User: What is the target, and where does the binder sit?

Advisor: It is a protein phosphatase from Actinomycetes, possibly just one domain of it. A 64-residue minibinder lays its first strand along a target strand, while its second strand and two helices cover the neighbouring helices and loops. All structures here are computed, and each outcome reflects how a prediction rates the interface, with nothing measured.

User: The target sequence is MLRREFDLVLSLYQREGHGPPPDIEHHFAEMPDGPLTAAQIADVERFAVLAAEAVRAGRLTLVRCHTGLNRSALVGAQALVELGLGVPAAIDRIRQRRSPRALHNRLFVQYLETGLPAARLLAGLDA
The starting binder is HKLSKEEDLKLYKRVRAINSLKKYLILVGYDPDKGDYEVEVVPVNGDLTDEEAELIADFVRRQL

In silico complex, binder last:
């Protein structure tokens, strides 16, 4: 193939036939649009680092949910934090594109404001 | 709405040209109320023009 559509795809859901072609770098971490486990918060941290590194390197990067933009926006906002934005600026940047579904989940906003490492530790204590 | 092979290649080259000069992240989710995907193009360094953002979003939507 002489053309590439994306360099990196990060999928927050799995459904047969919904992924990129097999020659495209693809990572998968399923999570709900709701309360996350410690392992799922760790997946958000990992995907945010991957996305930030890919974007810094000029790679065409896609983060995808099944329904809504809350989970992909959580990863996206944290990726902006990894790139050097403060949390309020990252949230604001995500919301400026005026998708009514982007990052409206208050719990995900609280994860970002607390800090994902701290939120992950707290989620692990409830387990 | 499908593009011809020539139009698809032209769109792809435009998206790659923008990506060579500007950094951005693409977020996608399905909106069941509209029956279509929502695509958010988030600039990382330098602002995208509305035209650039719409071009990238259109390109992404066609890949879905």
């Amino acid at each position: 193939m002489l053309r590439r559509e994306f360099d990196l795809v990060l999928s927050l859901y799995q459904r047969e036939g919904h992924g990129p072609p097999p020659d495209i770098e693809h990572h998968f971490a399923e999570m709900p649009d709701g309360p996350l486990t410690a392992a799922q918060i760790a997946d958000v941290e990992r995907f945010a680092v991957l996305a930030a590194e890919a974007v810094r390197a000029g790679r065409l990067t896609l983060v995808r949910c099944h329904t809504g933009l809350n989970r992909s926006a959580l990863v996206g906002a944290q990726a902006l934090v990894e790139l050097g934005l403060g949390v309020p600026a990252a949230i604001d940047r995500i919301r400026q594109r005026r998708s009514p579904r982007a990052l409206h989940n208050r719990l995900f906003v609280q994860y970002l404001e607390t800090g994902l490492p701290a939120a992950r530790l707290l989620a692990g204590l409830d387990a | 709405h499908k593009l011809s092979k020539e139009e698809d290649l032209k769109l792809y080259k435009r998206v790659r040209a923008i990506n060579s000069l500007k950094k951005y992240l693409i977020l996608v989710g399905y909106d069941p109320d509209k029956g279509d995907y929502e695509v958010e193009v988030v600039p990382v360094n330098g602002d995208l023009t509305d035209e650039e953002a719409e071009l990238i979003a259109d390109f992404v939507r066609r890949q879905l």
What does the binder mutation G29A do?

Advisor: It outperforms the start in silico. The glycine, in the binder's first strand, only grazes the target's C65 to L69 loop, whereas alanine rests against G68 and L69. Its methyl group probably fills a small gap. This variant becomes the running best.

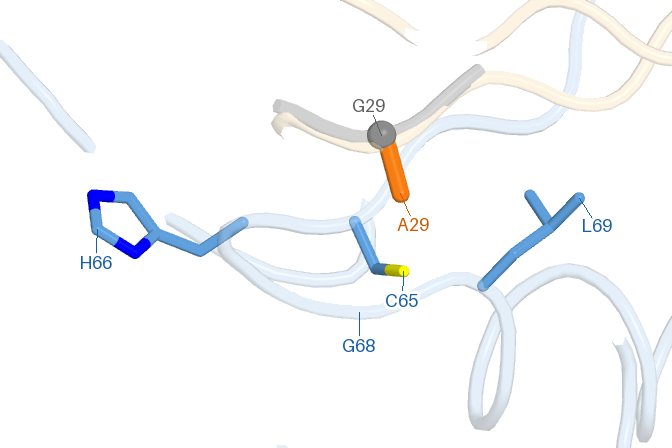
G29A beside target C65, H66, G68 and L69, with the old side chain gray, the new one orange and target residues blue. In every panel, a dashed line is a polar contact in that particular model; the description keeps to bonds found in a majority of the models.

User: What about L27F, in the same strand?

Advisor: It is predicted to be tolerated, with no clear gain. The ring keeps leucine's contacts with target V63, S72 and I94 and trades A73 for G76 and R98. Binder L25 changes partners too, so the gains and losses may cancel.

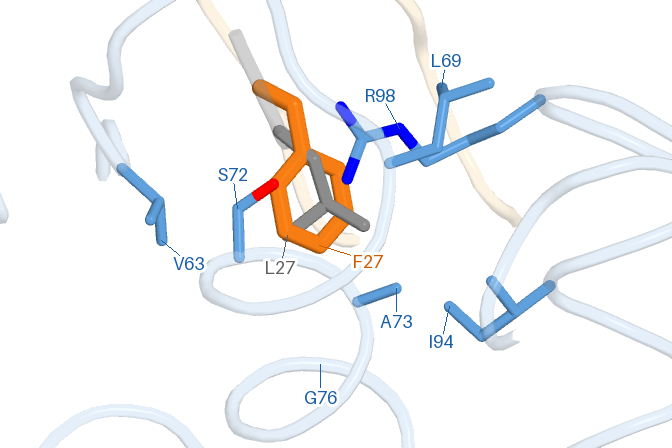
L27F among target V63, S72, G76, I94 and R98.

User: And L25I+P43F+G46E?

Advisor: The ranking holds about level. Isoleucine keeps target V55 but loses T61 and G76. In the second strand, phenylalanine meets target R93 as proline does, backbone hydrogen bond included, and the loop glutamate finds no lasting partner.

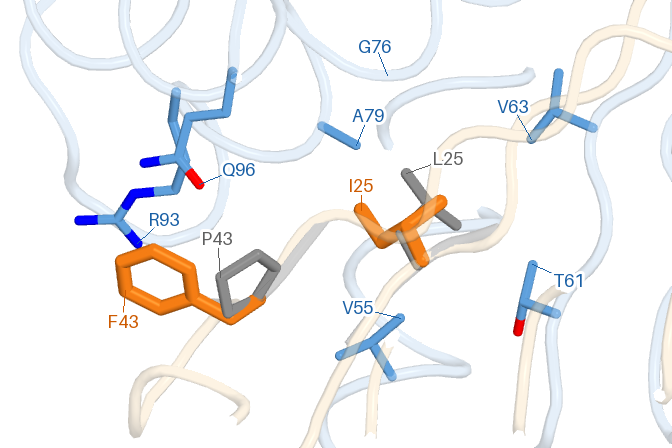
L25I and P43F with target V55, T61, G76 and R93.

User: How does K23G+P43S+N45T fare?

Advisor: It ranks about the same as the running best. Glycine gives up most of lysine's contact with target V55 and R56, serine keeps only the backbone bond to target R93, and position 45 stays marginal. The side chains at binder 23 and 43 seem dispensable, though new contacts elsewhere may compensate.

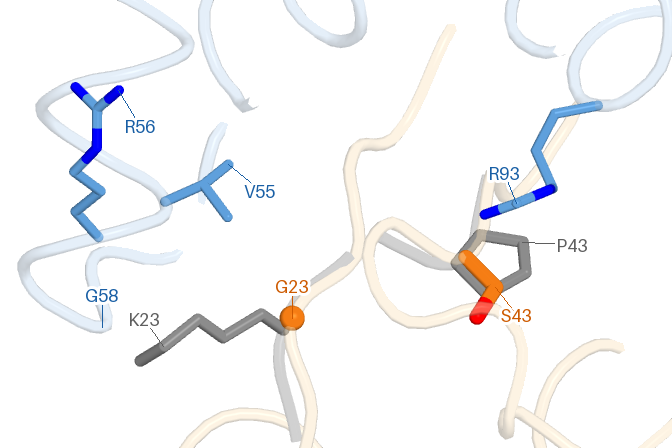
P43S and K23G near target V55, R56 and R93.

User: What happens with D8A+V60L, one in each helix?

Advisor: It underperforms badly in silico. Binder position 8 has no persistent contact before or after. Leucine still meets target F6, but binder F59 and Q63 lose that ring. The larger side chain may displace the second helix, although neither mutation is tested alone.

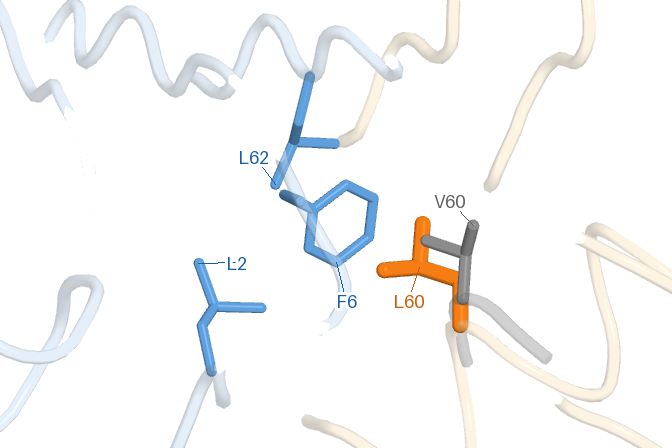
V60L beside target L2, F6 and L62.

User: And L27V+A29I?

Advisor: This pair ranks lower. Valine keeps target S72 but loses V63, A73 and I94, while isoleucine keeps only L69. Backbone bonds from binder V28 and Y30 to target C65 and H66 disappear, suggesting that these branched side chains disturb the strand pairing.

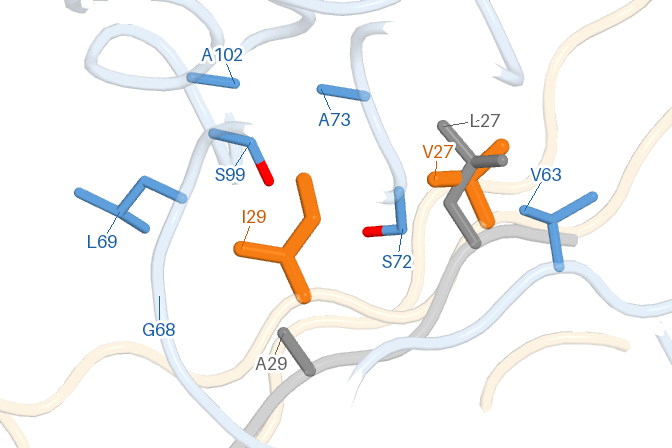
L27V and A29I with target V63, G68, L69 and S72.

User: What does Y30M+P43L+A57L give?

Advisor: It is predicted to be damaging. Methionine reaches target Y13 and bonds through its backbone to C65, replacing tyrosine's bonds to H66 and G68. L43 keeps the backbone bond to target R93, and L57 only brushes R98. Other changes at 43 are tolerated, so the shifted strand end is a plausible cause.

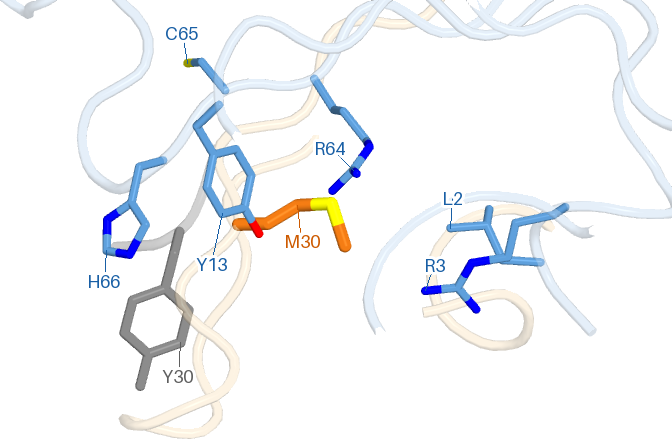
Y30M near target Y13, C65 and H66.

User: How about Y24F+N45E+V60A?

Advisor: The variant ranks higher and becomes the running best. Phenylalanine lies against target L60 as tyrosine does, glutamate drops a faint contact with R93, and alanine mostly withdraws from F6. These contacts do not explain the gain, and no single mutation can be credited.

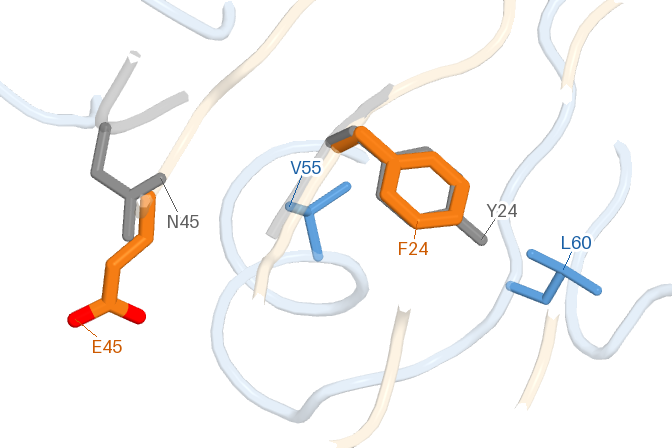
Y24F and N45E, with target V55 and L60.

User: And E40L+F59W?

Advisor: Together they are predicted to be advantageous, and both carry forward into the running best. Position 40 exchanges hydrogen bonds with target S99 for contact with I94 and Q96. Tryptophan covers target E5, F6 and L60 as phenylalanine does, and binder Q63 gains a hydrogen bond to target R3. Burying more nonpolar surface may help.

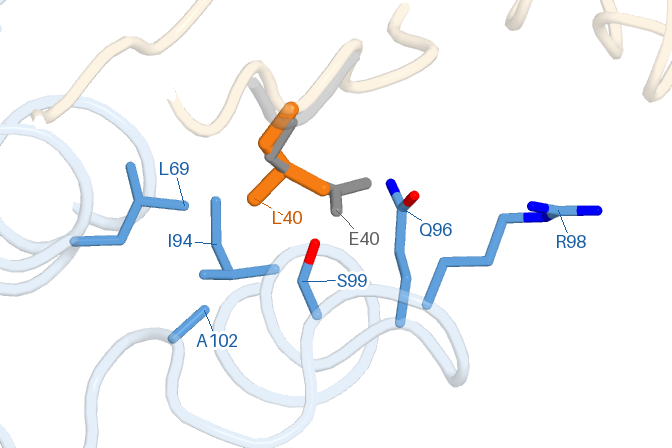
E40L with target I94, Q96 and S99.

User: What about I26K+V42T?

Advisor: It ranks far lower, and the prediction cannot place the binder reliably. In the running best, I26 pairs with the backbone of target T61 and V63 and touches L62, while V42 meets L80, R93 and I94. Putting a charge and a hydroxyl into these largely greasy spots is probably costly.

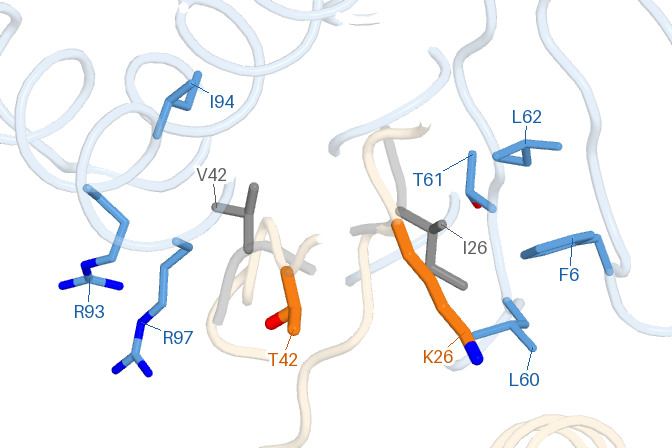
I26K and V42T with target T61, L62, R93 and I94.

User: How does F24L+L27T+A29V do?

Advisor: Heavy damage is predicted. L24 leaves target L60, T27 trades S72 and G76 for a hydrogen bond to R98, and V29 shifts from L69 toward T67 and R98. Binder V28 also loses its backbone bond to target S72, so the strand seems to sit less well.

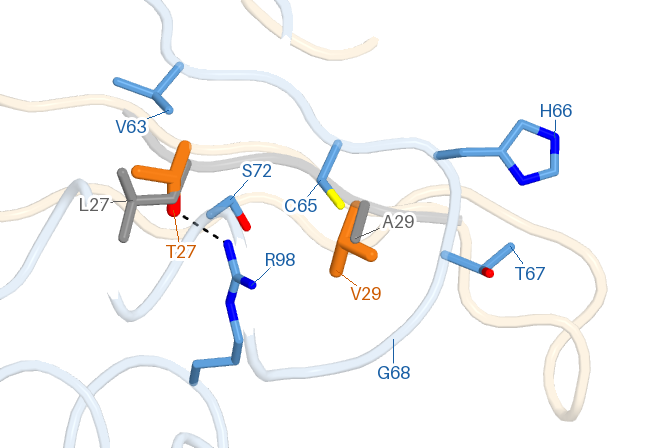
A29V and L27T with target V63, T67, G68, S72 and R98.

User: And L27I+A60F?

Advisor: It underperforms in silico. Isoleucine swaps target G76 for L69 and A73, and phenylalanine reaches F6 and L62, but binder Q63 loses its bond to target R3. The added contact brings no benefit, perhaps because bulk at binder position 60 crowds the helix.

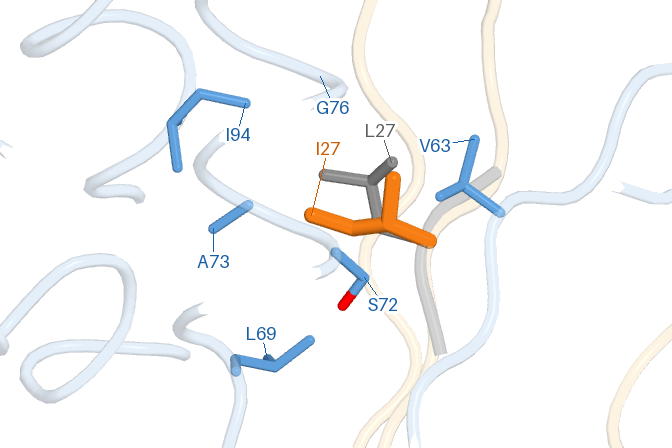
L27I among target V63, L69, S72, A73 and G76.

User: What comes of L25V+I26L+W59A?

Advisor: A lower ranking. Positions 25 and 26 keep their partners, with L26 adding target F6. Alanine, however, abandons nearly all of tryptophan's contact with target E5, F6 and L60, a likely cost. Backbone bonds to target S72 and G68 also go.

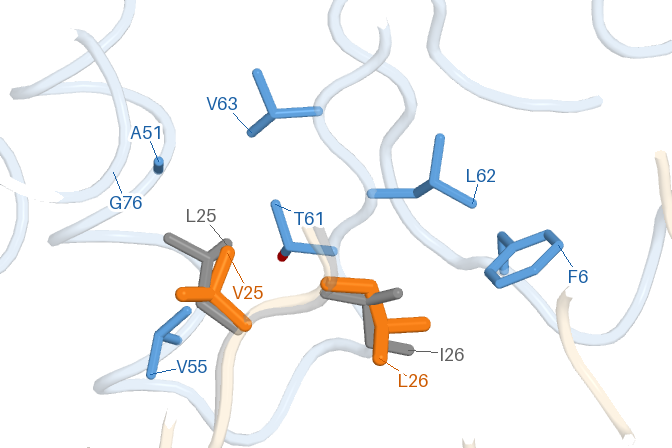
I26L and L25V with target F6, V55, T61 and L62.

User: What about R16L+N19Q+E38R?

Advisor: The combination is predicted to be damaging. In the first helix, leucine cannot make arginine's salt bridge to target D7 and scarcely reaches L60. Q19 keeps the bond to target G58's backbone, and R38 still meets L69, which leaves position 16 as the main suspect.

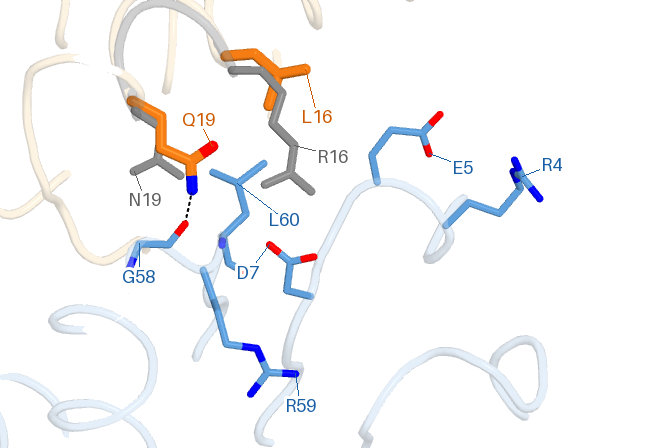
N19Q and R16L near target D7, G58 and L60.

User: And N19K+W59V?

Advisor: This ranks much lower. Lysine gives up the bond to target G58 and pairs with D7, while binder R16 loses that salt bridge. Valine has no lasting target contact in place of tryptophan's broad one. Either change could be responsible.

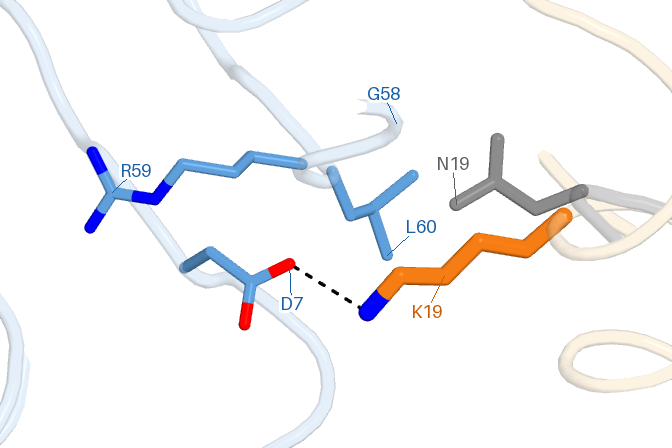
N19K with target D7, G58 and L60.

User: How does L27Y+A29N+E38Y compare?

Advisor: It underperforms by a wide margin in silico. Y27 adds a hydrogen bond to target G76, N29 bonds to G68 and S72, and Y38 moves from L69 to R98. Binder V28 and Y30 lose their backbone bonds to target S72 and G68, so the new polar groups may be competing with the strand pairing.

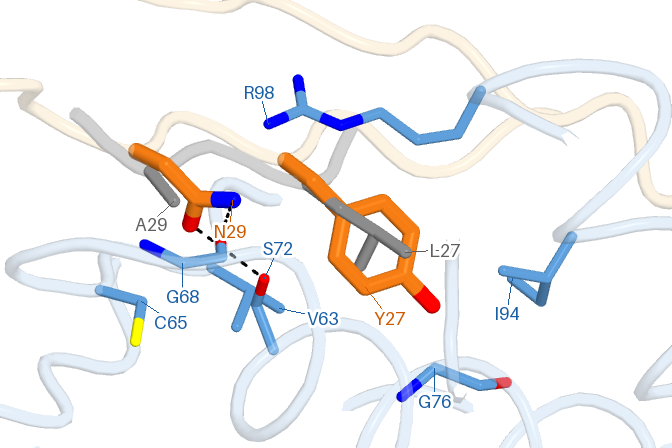
L27Y and A29N with target G68, S72, G76 and I94.

User: What does K23W do alone?

Advisor: It is predicted to be severely damaging. Tryptophan touches target V55 and R56 just as lysine does, and binder Q63 loses its bond to target R3. The contacts hardly explain so large a drop. Since glycine is tolerated in an earlier variant, bulk may be the problem.

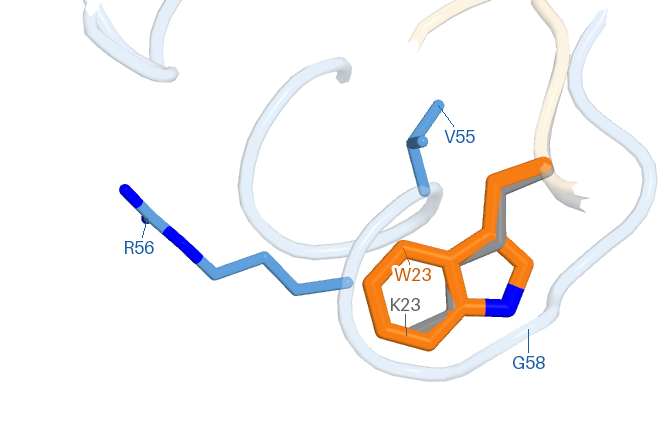
K23W beside target V55, R56 and G58.

User: And K2P+V28A+L40E?

Advisor: The predicted effect is about neutral, so the running best stays. Binder position 2 remains off the interface. A28 loses target L62 but keeps its backbone bonds, and E40 leaves I94 and Q96 to bond with S99 again. Leucine at 40 therefore looks optional, hinting that F59W matters more in the earlier pair.

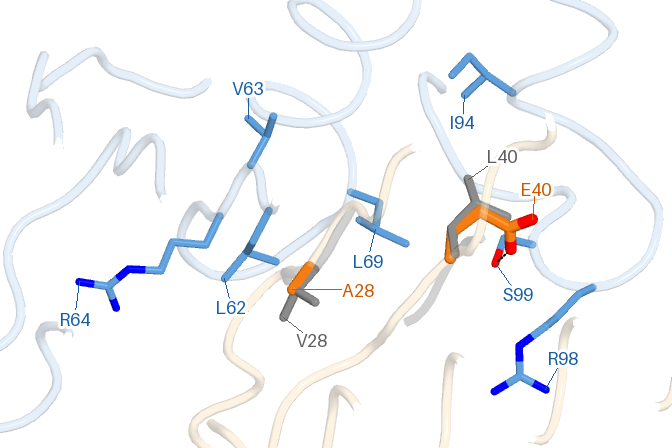
V28A and L40E with target L62, V63, I94 and S99.

User: What about K23Y+F24Y+W59Y?

Advisor: It ranks far below the running best. Y23 adds target G58 to V55 and R56, Y24 still meets L60, and Y59 keeps E5 but loses F6 and L60. A ring at 23 echoes K23W, though the reduced coverage at 59 may contribute.

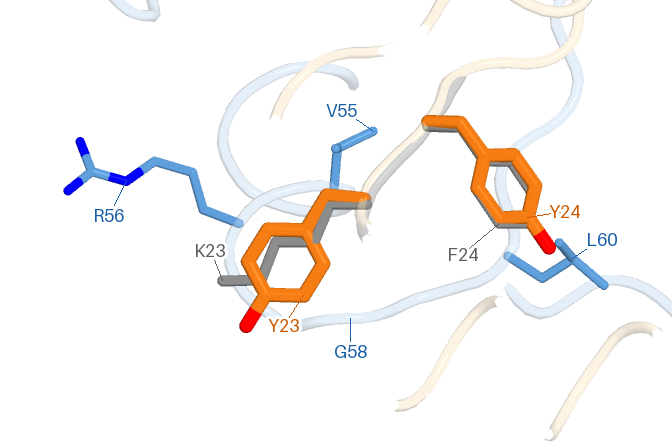
K23Y and F24Y with target V55, R56, G58 and L60.

User: Which design is best overall?

Advisor: The one carrying Y24F+G29A+E40L+N45E+F59W+V60A. It ranks far higher than the start, and its interface is confidently predicted.
Its sequence is HKLSKEEDLKLYKRVRAINSLKKFLILVAYDPDKGDYEVLVVPVEGDLTDEEAELIADWARRQL

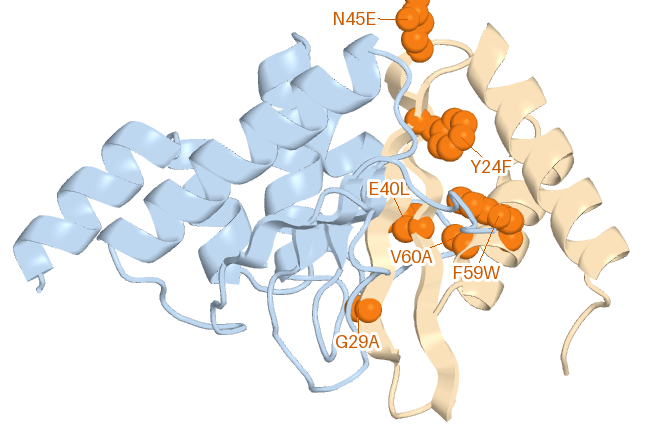
The final complex, with the target pale blue, the binder pale orange and side chains that differ from the start as orange spheres.

User: So what does this target want from a binder?

Advisor: The predictions favor a strand whose backbone, at binder positions 26, 28 and 30, pairs with the target from T61 to G68. Its side chains do best with a nonpolar residue at 26, leucine or phenylalanine at 27 against target V63 and S72, and alanine at 29 against G68 and L69.

Around that strand, they favor a nonpolar binder residue at 42 for target L80 and I94, tryptophan or phenylalanine at 59 over target F6, and a small neighbour at 60. Binder R16 and N19 are worth keeping for target D7 and G58, while 40 and 43 accept varied side chains.

They disfavor large rings at 23, polar or beta-branched residues at 27 and 29, polar replacements at 26 and 42, small side chains at 59 and bulk at 60. Most of this is inferred from combined mutations, with only G29A, L27F and K23W assessed alone.